Engineer: The target is an S23 ribosomal protein from Candidatus Uhrbacteria, or possibly one domain of it: MTQLSNASFSAPPQDSELSILLDIKDSYLLWHSFLIHLPRLSRYTLGAKIDNLFTEILELALTAKFTRREEKKIFLETLSRKLDQLKFFITLLWEVKGIDAGKHGQISEKLGTIGRRLGGWIQNISKQLQ

The starting binder is a nanobody, numbered sequentially along its chain: QVQLQESGGGLVQAGGSLRLSCAASGNIFSSNIVGWYRQAPGKEREFVASITDQGTTLYADSVKGRFTISRDNAKNTVYLQMNSLKPEDTAVYYCAVFVLGGLRGLSPGWYWGQGTQVTVSS

Folding the sequences together gives this model.
Amino acid sequence: MTQLSNASFSAPPQDSELSILLDIKDSYLLWHSFLIHLPRLSRYTLGAKIDNLFTEILELALTAKFTRREEKKIFLETLSRKLDQLKFFITLLWEVKGIDAGKHGQISEKLGTIGRRLGGWIQNISKQLQ
Amino acid sequence: QVQLQESGGGLVQAGGSLRLSCAASGNIFSSNIVGWYRQAPGKEREFVASITDQGTTLYADSVKGRFTISRDNAKNTVYLQMNSLKPEDTAVYYCAVFVLGGLRGLSPGWYWGQGTQVTVSS
């Protein structure tokens, strides 16, 4: 947060950080397209909860990107826990028929990919700090 | 409004110990990441330690094995136990919390305490 510098961007392997952030963004855009069609009963309850989790996950991913390597892990592990919560509430939304199986499958596949890439990011940070 | 208040700083001889406390109004620590940072004169503020609401901790290499961060949710307080203090640890120590999602009427982002001075004499 206090670390703002355009000239500090160096390096490699920014693919994993940028890739995960873009995956989360793409998943939110897909989610948002579902949100506008949710039944009103779900939109302002489960829909609002899911939307908040997505924005928290984006906030954590963005903060991790701009945080020094030695600090990143705690934000990424928090992100991982919230991603699991998000998957749970997306499945709950499907169970109460707020979205159909097709929509559930689409978003669940994207969140699964994010989870695998996030695990890689955390592992990479741990290796470099040793 | 939310206030973070550090306490427990002071003057100590090298090799000594201090315990810093960070108390907050409300339940701001329960869902957020809390950290300790320090700033020596003429230097940039640097990370010391952090703790999640689940108790997962992270330490800067310069303090590993000497400092321990902990939390007491019942008291809404986070602690930094500092052992084997060195003159290089001399700094103002800040408590900070990273707030997600603007819960409880707060904007998302970092909130900082006023700091407490720690001075380690040789």

Where does it sit?

Analyst: On a helical face of the target, with a hydrophobic patch around Leu60, Ile74 and Phe75 flanked by acidic Glu56, Glu59 and Glu71. All three CDRs and some framework residues make contact. Every structure here is modeled and every binding effect predicted, not measured. Each step is compared with the reference, the best design so far.

Engineer: Is binding preserved, improved, or reduced following I33Y with L103V?

Analyst: Sharply reduced, in the prediction. The binder's Ile33, in CDR1, rests against the target's Ile74, Phe75 and Thr78, while Leu103 in CDR3 has no consistent contact. The variant finds no reliable placement, and neither mutation can be singled out.

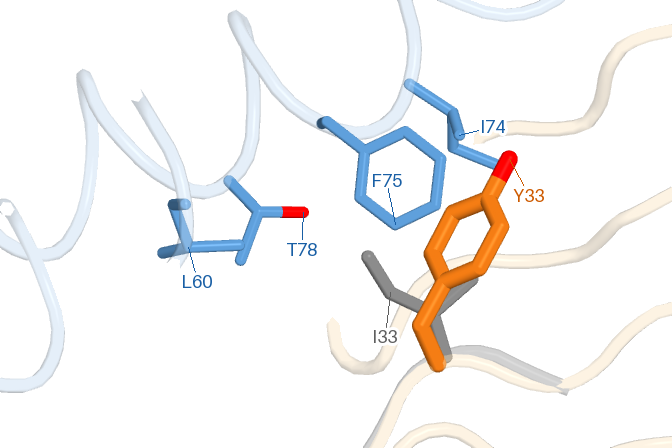
I33Y laid onto the earlier pose near Ile74, Phe75 and Thr78, with the old side chain gray, the new one orange and target residues blue. Only one of the repeated predictions is pictured each time, with dashes for its possible hydrogen bonds; only those that persist from model to model count as bonds in the text.

Engineer: Any binding benefit from I33Y with G105R?

Analyst: None, it's a large predicted liability. Gly105 in CDR3 has no lasting contact to lose, and again the docking becomes uncertain. Suspicion falls on the shared tyrosine.

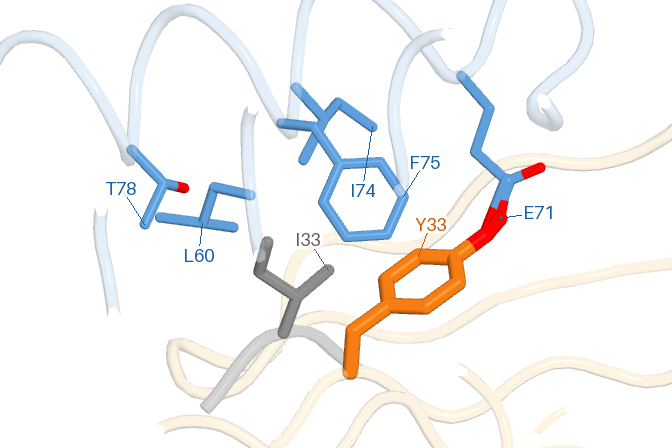
I33Y beside the target's Glu71, Ile74 and Phe75.

Engineer: How would you describe the impact of I33Y alone?

Analyst: Strongly negative, most likely. The tyrosine is enough to unsettle the modeled pose. Perhaps its bulkier, polar ring is hard to fit where isoleucine lies in this reference.

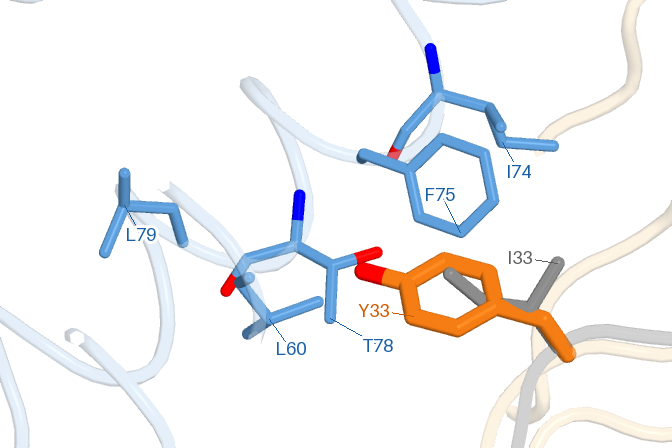
I33Y laid onto the earlier pose near the target's Ile74, Phe75 and Leu79.

Engineer: What happens to binding following P108E?

Analyst: It's predicted to fall steeply. Pro108 in CDR3 leans against the target's Glu59, and the variant has no dependable pose. Glutamate would bring like charges together and remove proline's constraint on the loop, and either could matter.

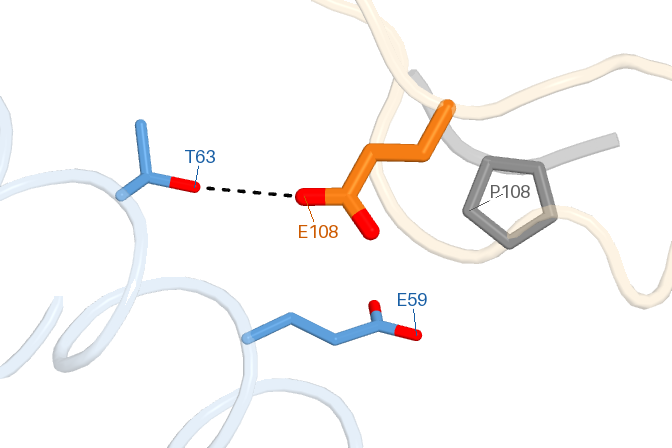
P108E beside the target's Glu59 and Thr63.

Engineer: Any benefit from S31F with I33Y?

Analyst: No, a heavy predicted loss. Ser31 in CDR1 makes no steady contact, and an aromatic ring there doesn't rescue the tyrosine variant, which still fails to settle. The starting design remains the reference.

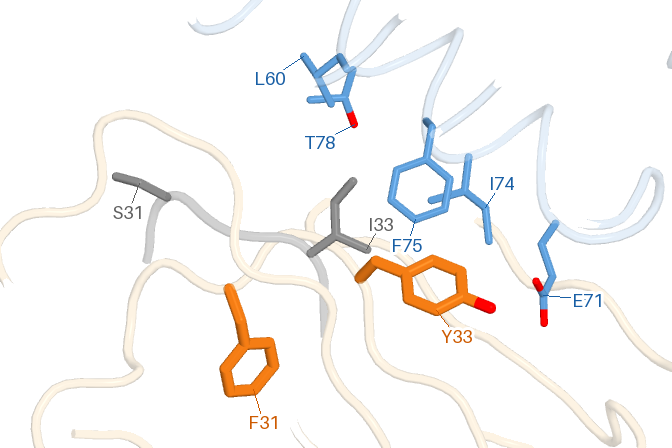
S31F and I33Y, with the target's Glu71, Ile74 and Phe75.

Engineer: How would you describe R104K with G109N?

Analyst: Positive, most likely, and both are carried forward. In CDR3, neither arginine nor lysine at 104 holds a contact. Asn109, however, hydrogen-bonds to the target's Glu59, which glycine doesn't reach. The binder's Gly102 backbone also bonds to Glu59, and Leu100 touches it as Pro108 lets go. An amide donor suits a carboxylate, so Asn109 is a plausible contributor, though the pair shares the credit.

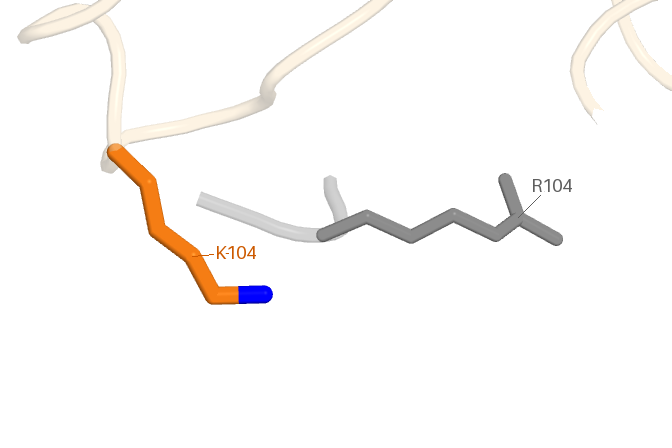
R104K, with the old binder laid onto the new pose and no target residue close enough to draw.

Engineer: Is binding preserved, improved, or reduced following W110I?

Analyst: Greatly reduced, as modeled. Trp110 in CDR3 lies against the target's Phe75, and isoleucine loses that contact. Asn109's bond to Glu59 goes too, although the binder's Ser50 now meets Ile74. The broad ring may both cover the patch and brace the loop.

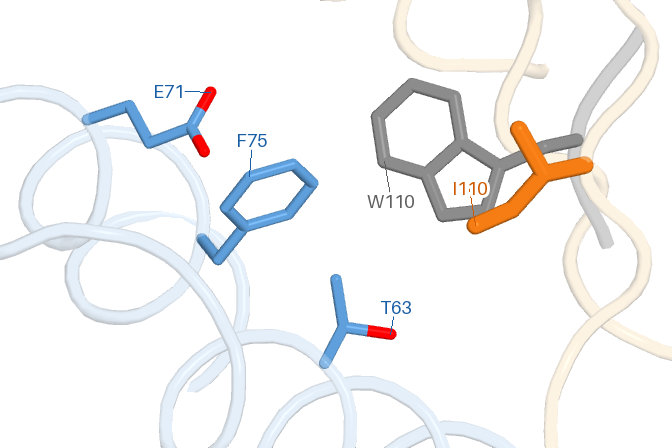
W110I near the target's Thr63, Glu71 and Phe75.

Engineer: Any benefit from T57E?

Analyst: No benefit or harm is predicted. Thr57 in CDR2 only grazes the target's Ile74, and glutamate makes no stable contact. A charge seems tolerable this far out, but the reference stays.

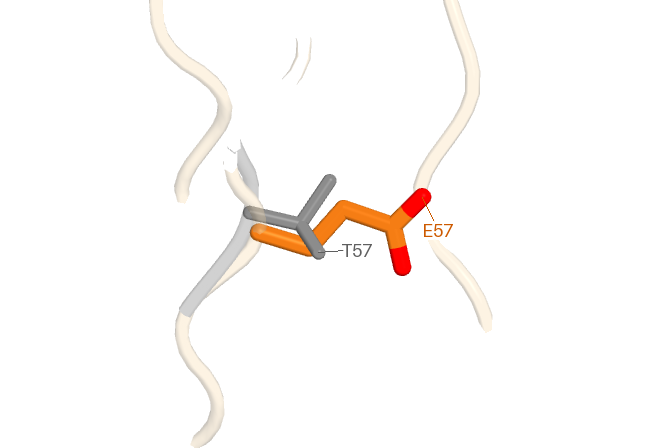
T57E, with no target residue close enough to draw.

Engineer: And the impact of I28S with N109G?

Analyst: Negative, most likely. Position 28 in CDR1 stays clear of the target either way, while restoring Gly109 removes the hydrogen bond to the target's Glu59. That supports a role for the asparagine, though I28S could contribute.

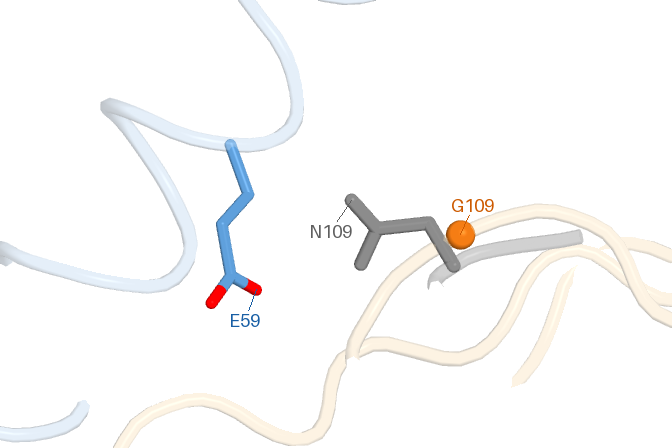
N109G beside the target's Glu59.

Engineer: How does binding fare following L103F?

Analyst: It's preserved, in the prediction. The binder's Leu103 just brushes the target's Thr55. Phenylalanine reaches Leu58 and Glu59, and its backbone bonds to Glu59. The contacts don't explain why nothing is gained, and leucine stays.

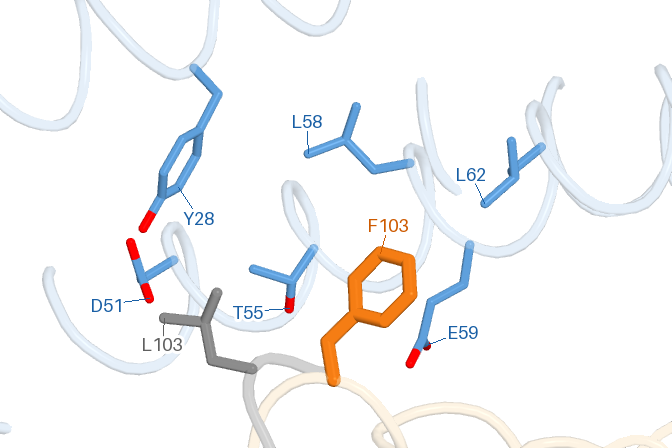
L103F among the target's Thr55, Leu58 and Glu59.

Engineer: Any binding benefit from L100D?

Analyst: None, it's a severe predicted liability. Leu100 in CDR3 nestles among the target's Glu56, Glu59, Leu60 and Lys82. Aspartate still touches Glu56 and Leu60, but puts a negative charge close to both glutamates. Repulsion and poorer hydrophobic cover are the likely costs.

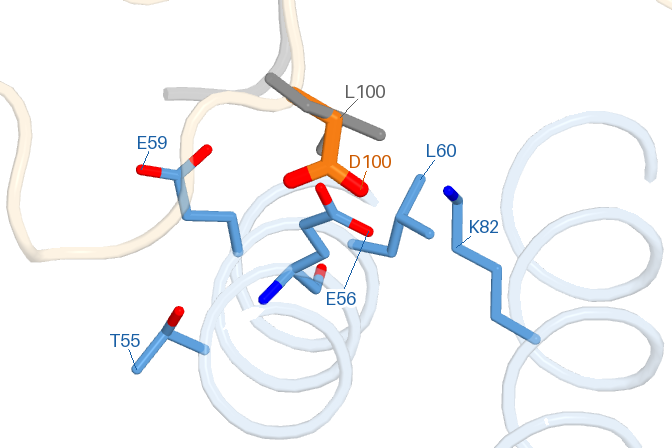
L100D among the target's Glu56, Glu59, Leu60 and Lys82.

Engineer: How would you describe I51R with L100D?

Analyst: Strongly negative, most likely. Position 51 in CDR2 only skims the target's Ile74, as isoleucine or arginine. Asp100 still faces the two glutamates, and the added positive charge doesn't compensate.

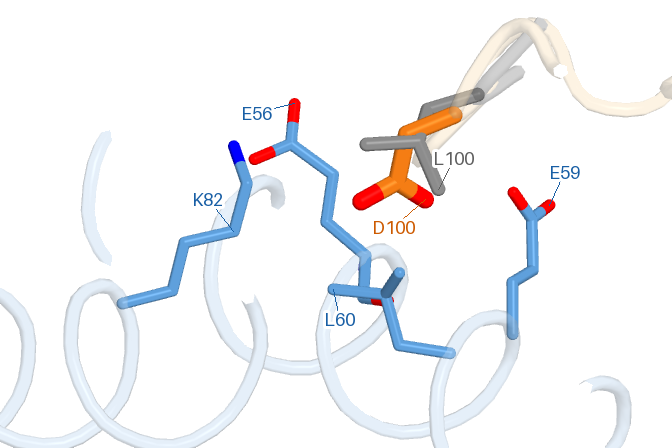
L100D near the target's Glu56, Glu59 and Leu60.

Engineer: Is binding preserved following S31T with L100P?

Analyst: No, it's predicted to drop sharply, and no convincing pose emerges. The binder's Ser31 has no regular contact, whereas Leu100 has several. Proline could shorten that reach and distort the loop, but it isn't tested alone.

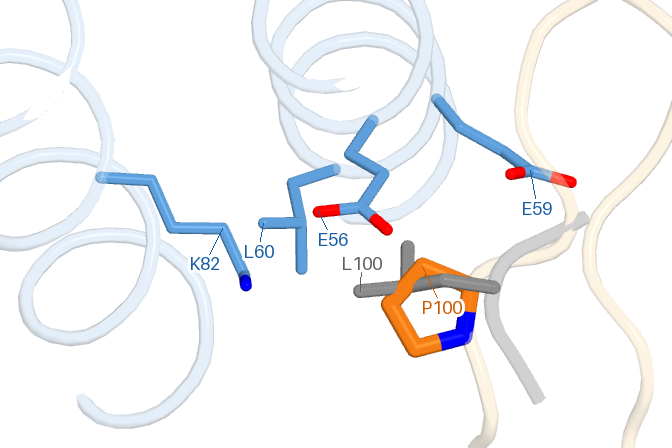
L100P near the target's Glu56, Glu59, Leu60 and Lys82.

Engineer: Any benefit from I51F with G101D?

Analyst: None, the predicted loss is large and the placement uncertain. The binder's Ile51 hardly meets the target, while Gly101 bonds through its backbone to the target's Glu59. Aspartate would add bulk and like charge there, though Phe51 might also disturb the nanobody's fold.

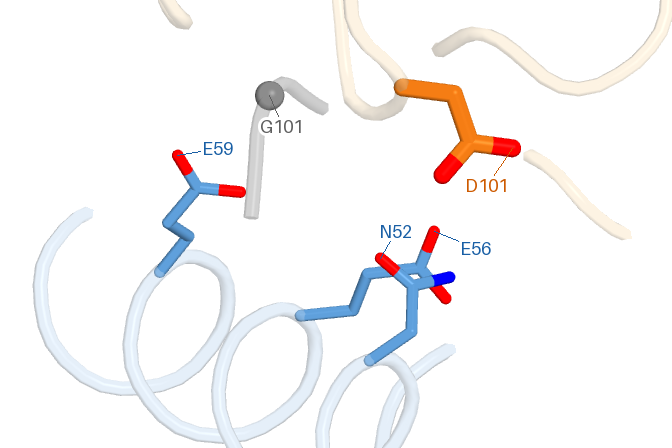
G101D laid onto the earlier pose near the target's Asn52, Glu56 and Glu59.

Engineer: What is the impact of F98T?

Analyst: Very negative, most likely. Phe98 in CDR3 spans the target's Thr63 and Phe75, and threonine keeps only Phe75. As with W110I, the binder's Ser50 gains Ile74 while Asn109 loses its bond to Glu59. Both rings seem to support the loop's seating.

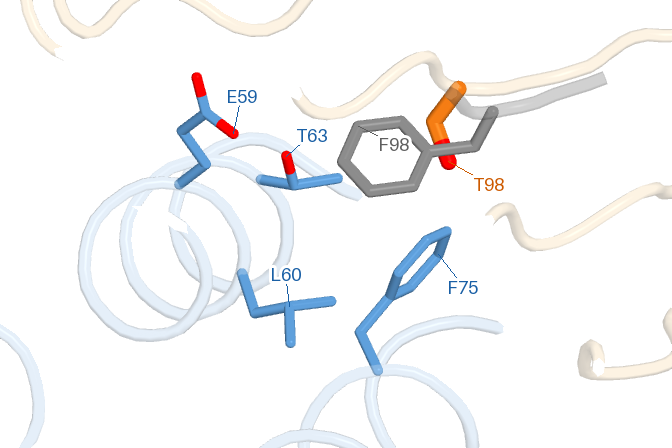
F98T near the target's Leu60, Thr63 and Phe75.

Engineer: Is binding preserved, improved, or reduced following I33Y on the present reference?

Analyst: Improved, in the prediction, and it's carried forward. The binder's Ile33 touches the target's Phe75 and Thr78. Tyrosine keeps Phe75, adds Ile74 and Glu71, and hydrogen-bonds to Glu71, suiting a spot that is part greasy and part acidic. The binder's Leu58, Phe98 and Asn109 gain contact with Glu70, Leu60 and Glu59, respectively. Its Asp53 and Gln54 leave the target's Arg81, and its Glu44 loses a salt bridge to Arg68.

The same mutation is strongly unfavorable in the starting design. Only R104K and G109N distinguish the backgrounds, so they may seat the nanobody in a way that accommodates the ring.

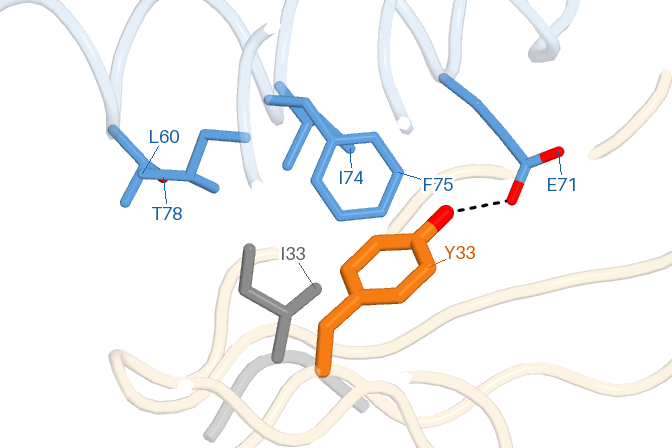
I33Y among the target's Glu71, Ile74, Phe75 and Thr78.

Engineer: Any binding benefit from L100W with L103S?

Analyst: None, it's a major predicted liability, with no settled pose. In this reference the binder's Leu100 contacts the target's Glu56 and Leu60, while Leu103 lies along Thr55 and Glu59 and bonds to the latter through its backbone. Tryptophan may crowd one spot and serine underfill the other, but their effects can't be separated.

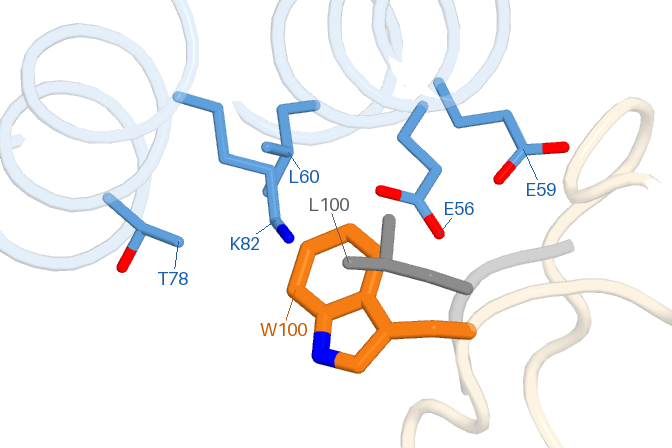
L100W laid onto the earlier pose near the target's Glu56, Leu60 and Lys82.

Engineer: Which design comes out best?

Analyst: The one carrying I33Y, R104K and G109N: QVQLQESGGGLVQAGGSLRLSCAASGNIFSSNYVGWYRQAPGKEREFVASITDQGTTLYADSVKGRFTISRDNAKNTVYLQMNSLKPEDTAVYYCAVFVLGGLKGLSPNWYWGQGTQVTVSS

Its predicted binding is far better than the start's, with moderate confidence in the interface. Here the binder's Lys104 also forms a salt bridge with the target's Asp51, a contact absent when the lysine first appears.

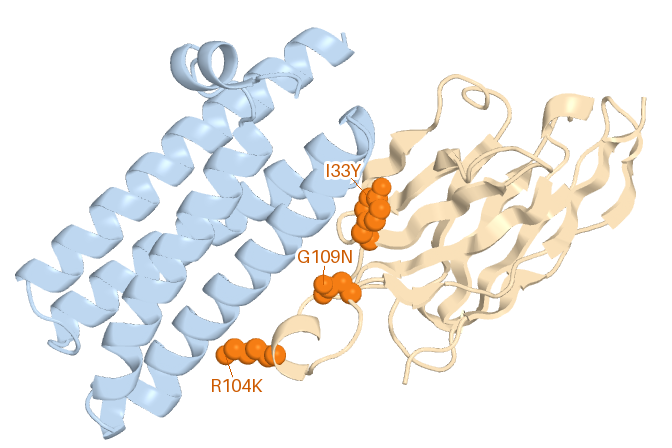
The final complex, with the target pale blue, the binder pale orange and side chains that differ from the start as orange spheres.

Engineer: So what does this target want from a binder?

Analyst: The predictions favor large aromatics at binder positions 98 and 110 over the target's Thr63 and Phe75, and leucine at 100 against Leu60. They favor hydrogen-bond donors around the target's Glu59, supplied by Asn109 and the backbone of residues 101 to 103. Tyr33 joins framework Tyr37 in bonding to the target's Glu71, but is favored only with Lys104 and Asn109 in place.

They disfavor shrinking either CDR3 aromatic and putting acidic side chains near the target's Glu56 and Glu59. Every variant replacing the binder's Leu100 does badly. Position 57 tolerates glutamate and position 103 phenylalanine, without predicted gain, so extra contacts alone don't make a better design.